Nanobody variants against a mycobacterial cytidylyltransferase

The target is 2-C-methyl-D-erythritol 4-phosphate cytidylyltransferase from Mycobacteriaceae.

Target sequence: MNVTAILPLPADLDPRPEAVFTPVAGMSPLSRILEGLRPCAEVVVVTAWELMPSVRAALPDRAGEIAAGQGFSLKLVAAEPAAGRAQCVAAALAEIDRDAPVLLHDIEWPVVPPNLVDRIRDALTEGASAAWPTLPVTDSVKAVDAAGSVTATVDRAMLRSVQYPRGYAAGTLTTLLAEDTDGTFDDLALTLSAGLRPTLVEGDAEAVTVELPRDSGYLSAVLQSAQNPPGR

Starting nanobody, numbered sequentially along the chain: QLQLVESGGGLVQAGGSLRLSCTASGRTFEMGWFRQGPGKEREFVARIYVGVDSTYYADSVKGRFTISRDNAKNTLYLQMNSLKSEDTAVYYCAALSKTVDLDKSEYDSWGKGTRVTVSS

Modelled complex:
């Protein structure tokens, strides 16, 4: 099954969007995501209008790499000026067949393990309308009341941390988008409020979220561990 | 639908100058000029990335042609100086307004072209 990845770069991404183009340990976050999405047949980068020149300029030689048979199809799609996440996702979906399986990714998740992509694709192939990678929650979690007072310990055995990328049928994602009311496109909340039951797949500890450029040192350490795994 | 309308073509003697214009009906993030000479395939001439003010030229025209843009008029220009007979072609304006297929480097909108004839 051929899967299309969607990578939104909204206008409110960061006051300094150049951080996504700045190398960390030799590759920019954008470039790392594109490398990790190689198992996809196509990647659609979709960005607010004002970011298009910077994104286009960062990828000027991509056609040569594709012609050499070294990757997937890559498209760059312009959303409206000042587009938020919802508007970006909508602009990308307009370029994608409604029946197509898609991966929704996020720029704050610069490491995309290939086996994670495979597990999500397999769930979509088996008919899932939504497939989410999850890991067990390891932190202590407490419930609080409206005054901020702790009222209970939450049983973390019943909790999962949801990662990126996340799998959807394109038509499912389009339907969820129509229910978005504030432009943030919280796909997890929208999926649940629509009464859909996502298929959960095993996540990957290497798929971490970061706030760049603030977390550059942390990202470098994670990348070194992936290159030189313990006990080898 | 982005519409691109070229103007400014005509007959000019070798060594002369001509300025081509292209008006776009909407926003663009990249615009360029291409040309097709008699019996030849269409070839790249020049392009500009709107917003970052980067320009790029084919070697055959570098130093003689200048691409520029008037943002207020939404108009692309090609100033052609020191014209040669081999510059004779139909000149096409092209733009990216929505989608870039980086596999093919194709522009999504094209004008109908304006003819430039350079006589010796």
């Amino acid at each position: 099954m051929n899967v299309t990845a969607i990578l939104p770069l909204p206008a409110d991404l960061d006051p300094r969007p150049e951080a996504v183009f700045t190398p960390v340990a030799g590759m920019s976050p954008l470039s790392r995501i594109l490398e990790g999405l190689r198992p996809c047949a196509e990647v659609v980068v979709v960005t607010a209008w004002e970011l298009m020149p910077s994104v286009r300029a960062a990828l000027p030689d991509r056609a040569g790499e594709i012609a050499a048979g070294q990757g997937f199809s890559l498209k760059l799609v312009a959303a409206e000026p000042a587009a938020g996440r919802a508007q970006c996702v909508a602009a990308a979906l307009a370029e994608i067949d409604r029946d197509a399986p898609v991966l929704l990714h996020d720029i704050e998740w610069p490491v995309v393990p290939p086996n994670l992509v495979d597990r999500i694709r397999d769930a979509l192939t088996e008919g899932a309308s939504a497939a989410w990678p999850t890991l067990p929650v390891t932190d202590s979690v407490k419930a609080v009341d409206a005054a901020g007072s702790v009222t209970a310990t939450v049983d973390r055995a019943m909790l999962r941390s949801v990662q990126y990328p996340r799998g959807y049928a394109a038509g499912t994602l389009t339907t969820l988008l129509a229910e978005d009311t504030d432009g943030t496109f919280d796909d997890l909340a929208l999926t649940l409020s629509a009464g859909l039951r996502p298929t959960l797949v095993e996540g990957d500890a290497e798929a971490v979220t970061v706030e760049l450029p603030r977390d550059s040192g942390y990202l470098s350490a994670v990348l070194q561990s992936a290159q030189n795994p313990p006990g080898r | 639908q982005l519409q691109l309308v070229e103007s400014g073509g005509g007959l000019v003697q070798a060594g002369g100058s001509l300025r081509l214009s292209c008006t776009a009906s909407g926003r663009t993030f990249e615009m360029g000029w291409f040309r097709q000479g008699p019996g030849k395939e269409r070839e790249f001439v020049a392009r500009i990335y709107v917003g970052v003010d980067s320009t790029y030229y084919a070697d055959s025209v570098k130093g003689r042609f200048t691409i520029s843009r008037d943002n207020a008029k939404n108009t692309l220009y090609l100033q052609m100086n020191s014209l040669k007979s081999e510059d004779t072609a139909v000149y096409y304006c092209a733009a990216l307004s929505k989608t870039v297929d980086l596999d093919k480097s194709e522009y999504d909108s094209w004008g109908k072209g304006t003819r430039v004839t350079v006589s010796s």

All structures and outcomes here come from computation, and none from experiment.

The first candidate makes the replacements E30W and L96E in the binder. E30 forms a salt bridge with target R56, which L96 only grazes. The result is predicted to be a worse binder, so the starting design stays. The variant cannot be placed on the target with confidence. Losing the charge partner of R56 is a plausible cause, though either replacement could contribute.

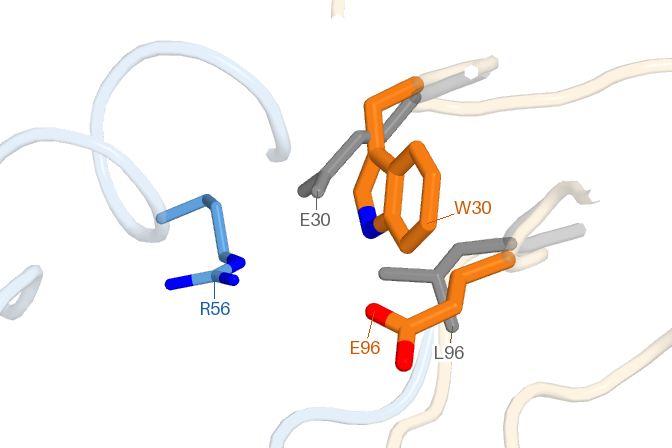
E30W and L96E laid onto the earlier pose near target R56, with old side chains gray, new ones orange and target residues blue. Here and below, any dashes link polar atoms that lie close in one sampled model; a bond that most other predictions lack is treated as absent in the text.

Next come V100Y and L102F. Binder V100 rests on target R56, and L102 lies against R56, L59, R62 and L74; their backbones hydrogen-bond to the target strand at L76 and L74, respectively. In the prediction this candidate ranks far above the start and becomes the best design so far. The backbone pairing survives, Y100 stays on R56, and F102 meets target L59, A63, G64, L74 and K75. The rings probably fill the space beside the strand more fully, but their contributions cannot be separated.

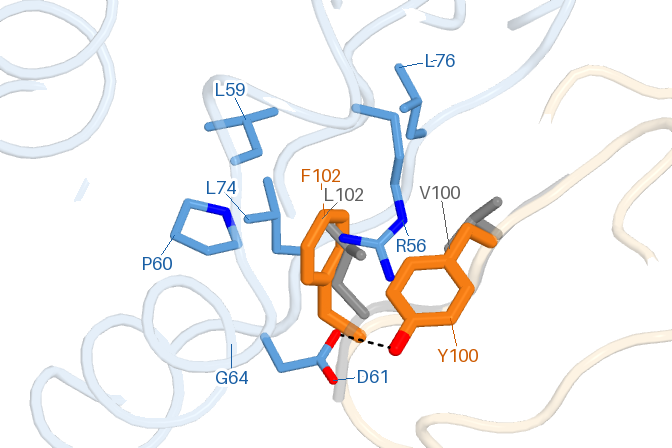
V100Y and L102F among target R56, L59, D61, G64, L74 and L76.

T28R changes a binder threonine that just brushes target W49. With this replacement, the nanobody is expected to bind more loosely, and T28 stays. The arginine makes the same marginal contact, so the contacts do not explain the loss.

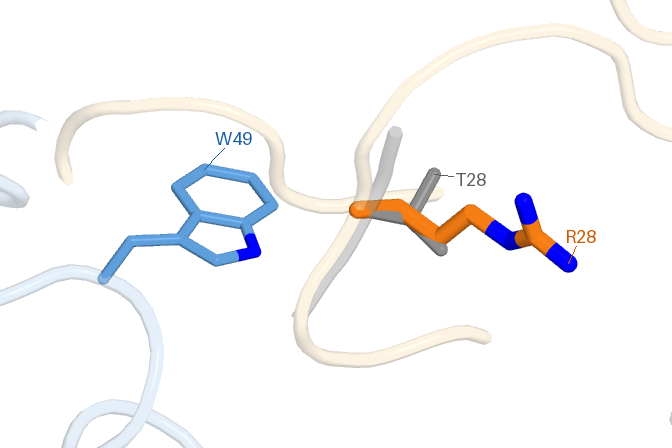
T28R beside target W49.

Another candidate pairs G51N with Y100I. Binder G51 has no lasting contact with the target, while Y100 leans on target R56 and pairs with the L76 backbone. Together the replacements hurt predicted binding badly and are dropped. N51 reaches target P53, and I100 keeps the old contacts while also packing against L76. Nothing there accounts for the fall; the ring at 100 or the small size of glycine at 51 may matter.

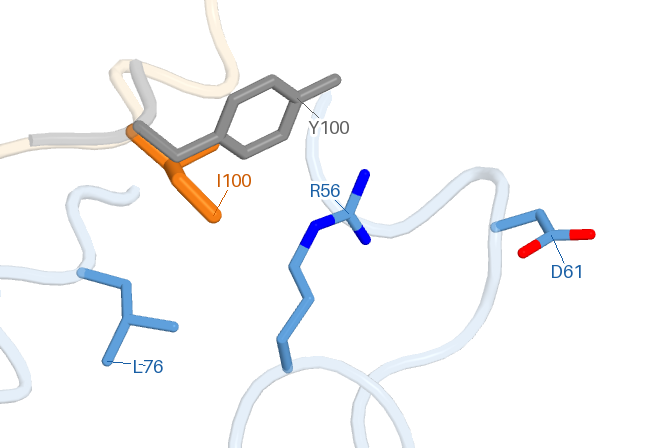
Y100I with target R56, D61 and L76.

V52I adds a carbon to a binder side chain that sits on P53, in a target helix. Modelled binding improves, and I52 is carried forward. The isoleucine still covers P53, while binder F29 now reaches that proline too and F102 picks up target R62 and L76. A slightly larger hydrophobic group seems to help the surrounding interface settle.

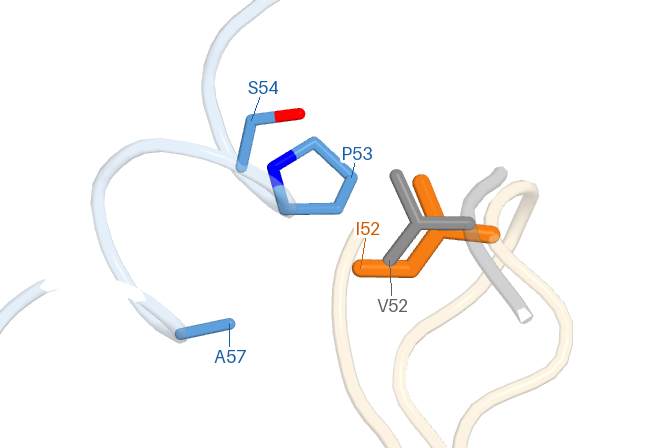
V52I next to target P53, S54 and A57.

R27Y and T28L alter neighboring binder positions. R27 lies against target W49 and P81 and forms a salt bridge with E80, whereas T28 skims W49. Computed binding is weaker than for the best design so far, and neither replacement is kept. Y27 retains only W49, L28 has no steady partner, and binder I52 leaves target P53. Binder F29 and L96 gain some packing, which apparently cannot offset losses that include the salt bridge.

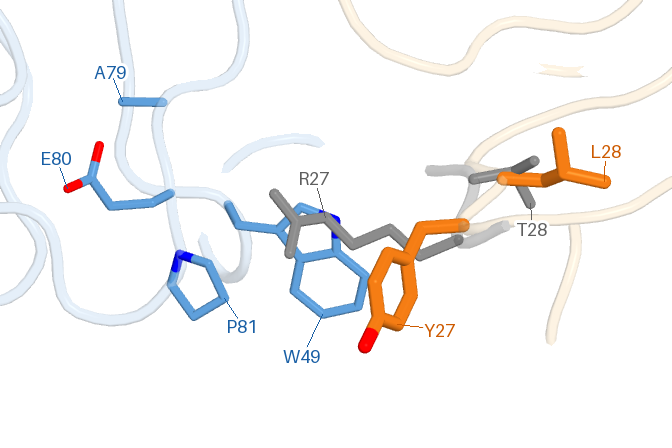
R27Y and T28L near target W49, E80 and P81.

The next replacements are R47W and Y49M. Binder R47 pairs with target D61, though it also sits near the positive charge of R56, and binder Y49 covers R56 and A57. The candidate is predicted to be a much worse binder and is set aside. W47 makes no stable contact, M49 keeps only R56, and binder F102 and D103 lose contacts as well. Any relief from charge repulsion seems outweighed by the lost salt bridge and packing.

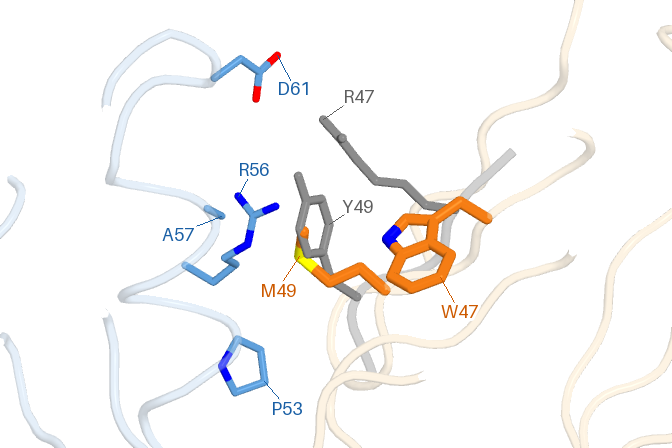
R47W and Y49M with target P53, R56, A57 and D61.

T99A and F102Y both fall in the binder segment that follows the target strand. T99 lightly touches target L76 and V77. F102 nestles among L59, R62, A63, I66, L74, K75 and L76, with backbone hydrogen bonds to A63 and L74. Against the best design so far, the pair is computed to bind better, and both are adopted. A99 sits on V77. Y102 packs more narrowly, on L59 and L74, keeping the backbone bond to L74 and adding a hydrogen bond to the L59 backbone. Binder Y100 also gains one to target D61. These polar contacts may repay the lost packing, although the alanine could share the credit.

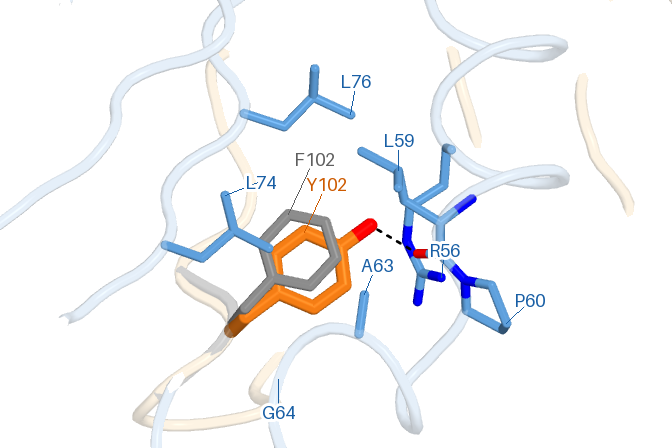
F102Y among target R56, L59, P60, A63, L74 and L76.

T28Y puts a ring where the binder's threonine grazes target W49. Once it is in place, the nanobody is predicted to hold the target less tightly, so threonine remains. Tyrosine engages W49 no more closely. Since arginine also loses here, as does the pair containing leucine, threonine may suit the shape of the binder's own loop.

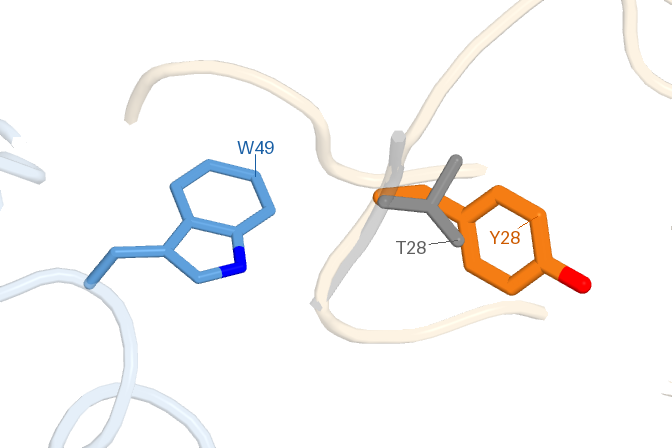
T28Y beside target W49.

R27K comes together with Y102L. Binder R27 contacts target W49, E80 and P81, while Y102 packs against L59 and L74 and hydrogen-bonds to their backbones. The combination greatly harms modelled binding and is not retained. K27 keeps W49 but loses P81 and the E80 salt bridge, despite its charge. L102 preserves the packing and strand pairing, but the bond to L59 disappears, as does the one from binder Y100 to target D61. Lost polar contacts at either site could be responsible.

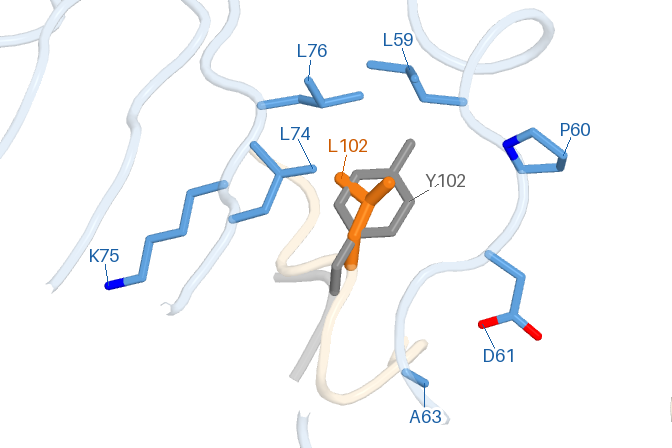
Y102L with target L59, D61, L74, K75 and L76.

D101E lengthens a binder acid that lies against target K75. Predicted binding is severely impaired, and D101 stays. Glutamate only skims target L74 and K75. Although binder Y102 gains a hydrogen bond to the target's P60 backbone, K98 loses its backbone bond to A78 and Y100 its bond to D61. With charge unchanged, the likely problem is that the extra length disturbs how this segment sits along the strand.

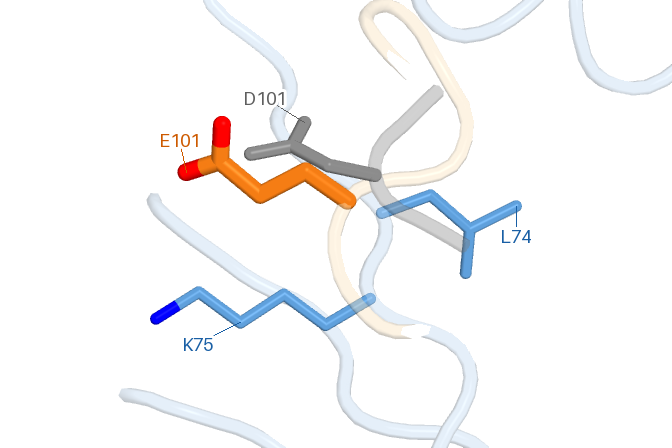
D101E near target L74 and K75.

R27G and Y102W remove the binder side chain that meets target W49, E80 and P81 and enlarge the one against L59 and L74. Binding is expected to fall far below that of the best design so far, which stands. No reliable pose emerges, so the explanation is tentative: glycine cannot supply arginine's contacts, and tryptophan may fit poorly where tyrosine sits.

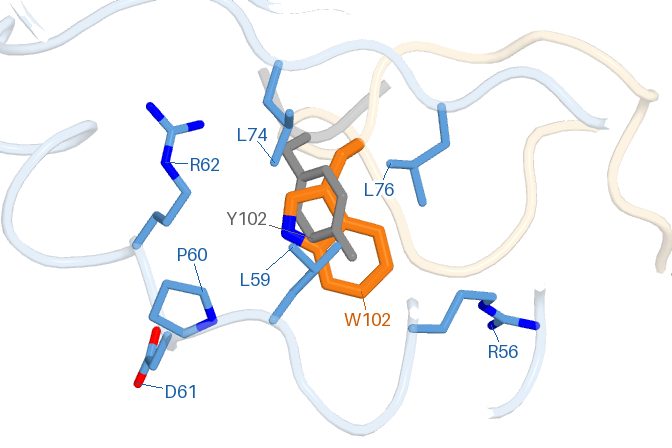
Y102W with target R56, L59, P60, R62, L74 and L76.

In the candidate with R27V and S97L, the same arginine over target W49, E80 and P81 is replaced along with a binder serine at the fringe of W49. The prediction is a far poorer binder, and both replacements are discarded. V27 hardly reaches W49, and L97 finds no steady contact. The nanobody shifts, bringing its V50 and K98 to target W49 while its E30 and Y49 stop packing against R56. This suggests that R27 helps set the orientation, though the bulkier residue at 97 might also move it.

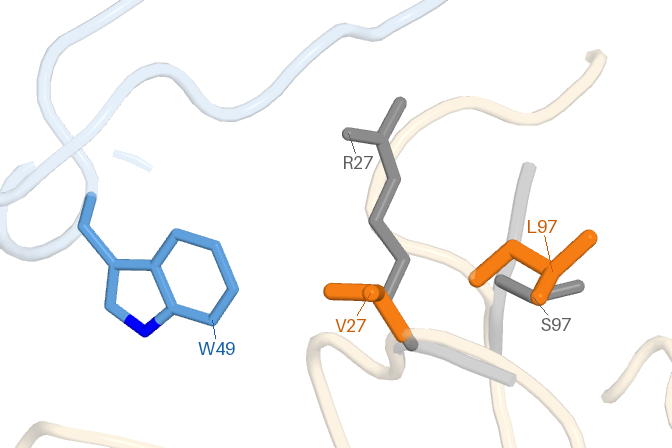
R27V and S97L near target W49, with the old binder laid onto the new pose.

E30D and S97R shorten the binder glutamate that packs and forms a salt bridge with target R56, and replace the serine that brushes W49. This candidate ranks far below the best design so far in predicted binding and goes no further. Its pose is uncertain. Aspartate may fall short of R56, or position 97 may lack room for a large side chain, which would also fit the leucine result.

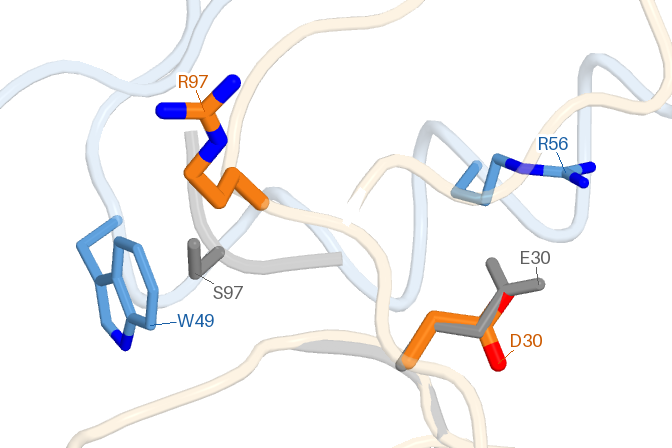
E30D and S97R laid onto the earlier pose, with target W49 and R56.

F29I is combined with K98I. Binder F29 spans target W49, M52, P53 and A78, and K98 bonds backbone to backbone with A78. With both isoleucines, the nanobody is expected to bind far more loosely, so neither is kept. I29 touches only W49, while I98 keeps the backbone bond and adds W49. The pose moves, and binder R27 and E30 lose their packing. Isoleucine probably cannot cover the patch that the flat ring does, though I98 may contribute to the shift.

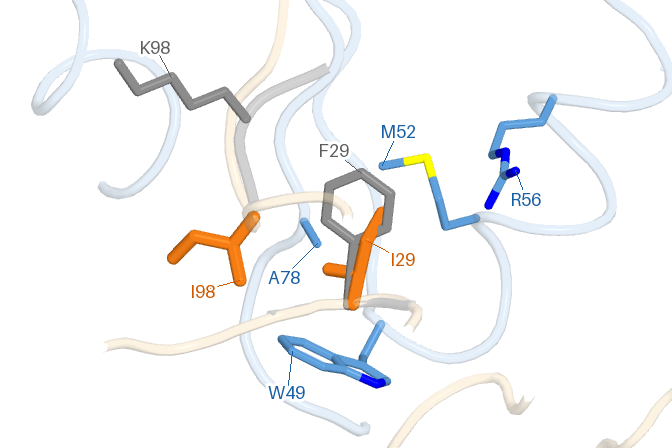
F29I and K98I with target W49, M52, R56 and A78, the old binder laid onto the new pose.

Y100G and D101Y come next. Binder Y100 rests on target R56 and hydrogen-bonds to D61 and the L76 backbone; D101 lies against K75. The pair sharply reduces computed binding and is rejected. Y101 still meets K75, but G100 is left grazing L76, and the bond from binder K98 to target A78 is lost. Glycine likely both removes a useful ring and loosens the strand pairing.

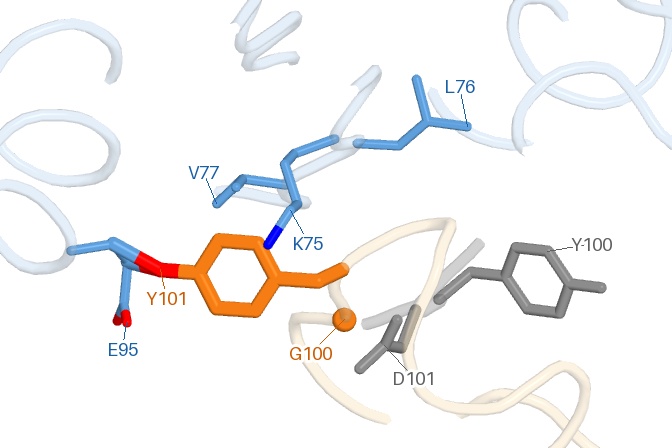
Y100G and D101Y near target K75, L76, V77 and E95.

S105V replaces a binder serine in faint contact with target D61. Modelled binding is strongly impaired, and serine stays. Valine has no persistent contact, and binder Y100 loses its hydrogen bond to D61. The small polar residue may support that interaction indirectly, though its own contact gives little hint of so large an effect.

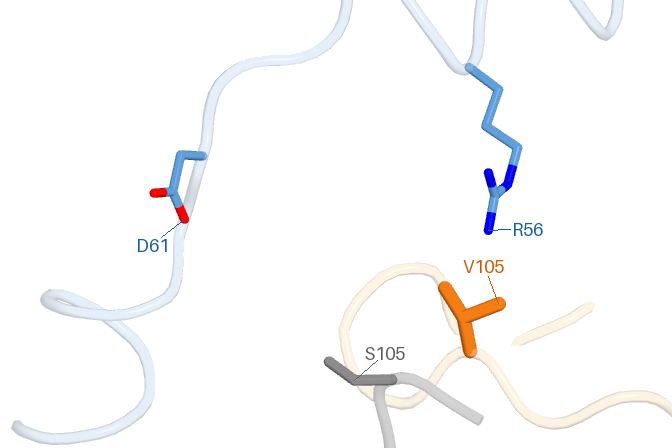
S105V near target R56 and D61.

The best design overall carries V52I, T99A, V100Y and L102Y, the last by way of phenylalanine. It has a confidently modelled interface and is predicted to bind far better than the start.

Its sequence: QLQLVESGGGLVQAGGSLRLSCTASGRTFEMGWFRQGPGKEREFVARIYVGIDSTYYADSVKGRFTISRDNAKNTLYLQMNSLKSEDTAVYYCAALSKAYDYDKSEYDSWGKGTRVTVSS

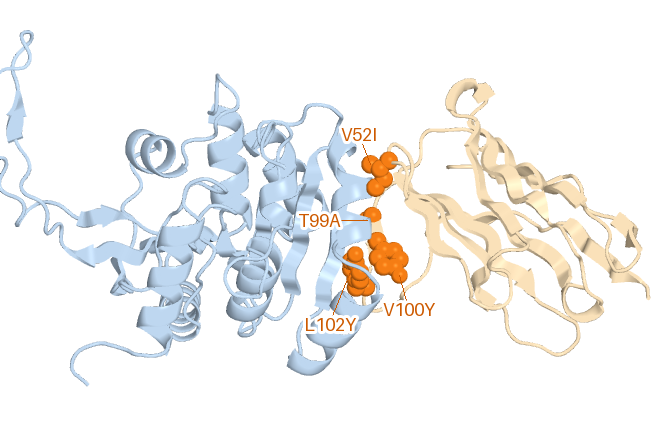
The final complex, with the target pale blue, the binder pale orange and side chains that differ from the start as orange spheres.

The predictions favor a binder that pairs its backbone at 98, 100 and 102 with the target strand at A78, L76 and L74. Along that segment, the preferred combination is a small alanine at 99 against V77, tyrosine at 100 to cover R56 and bond to D61, a short aspartate at 101 beside K75, and tyrosine at 102 to reach the L59 backbone. Over the target's helical surface, they favor an aromatic ring at binder position 29 across W49, M52 and P53, isoleucine at 52 on P53, and tyrosine at 49 on R56 and A57. Binder R27, E30 and R47 supply salt bridges to target E80, R56 and D61, respectively.

Many of these preferences rest on paired replacements, so the clearest single-site advice is to use isoleucine at 52 and to avoid bulky residues at 28, glutamate at 101 and valine at 105. More broadly, the predictions favor keeping the interface rings and salt bridges, and leaving small polar residues at 28, 97 and 105 even though they scarcely meet the target.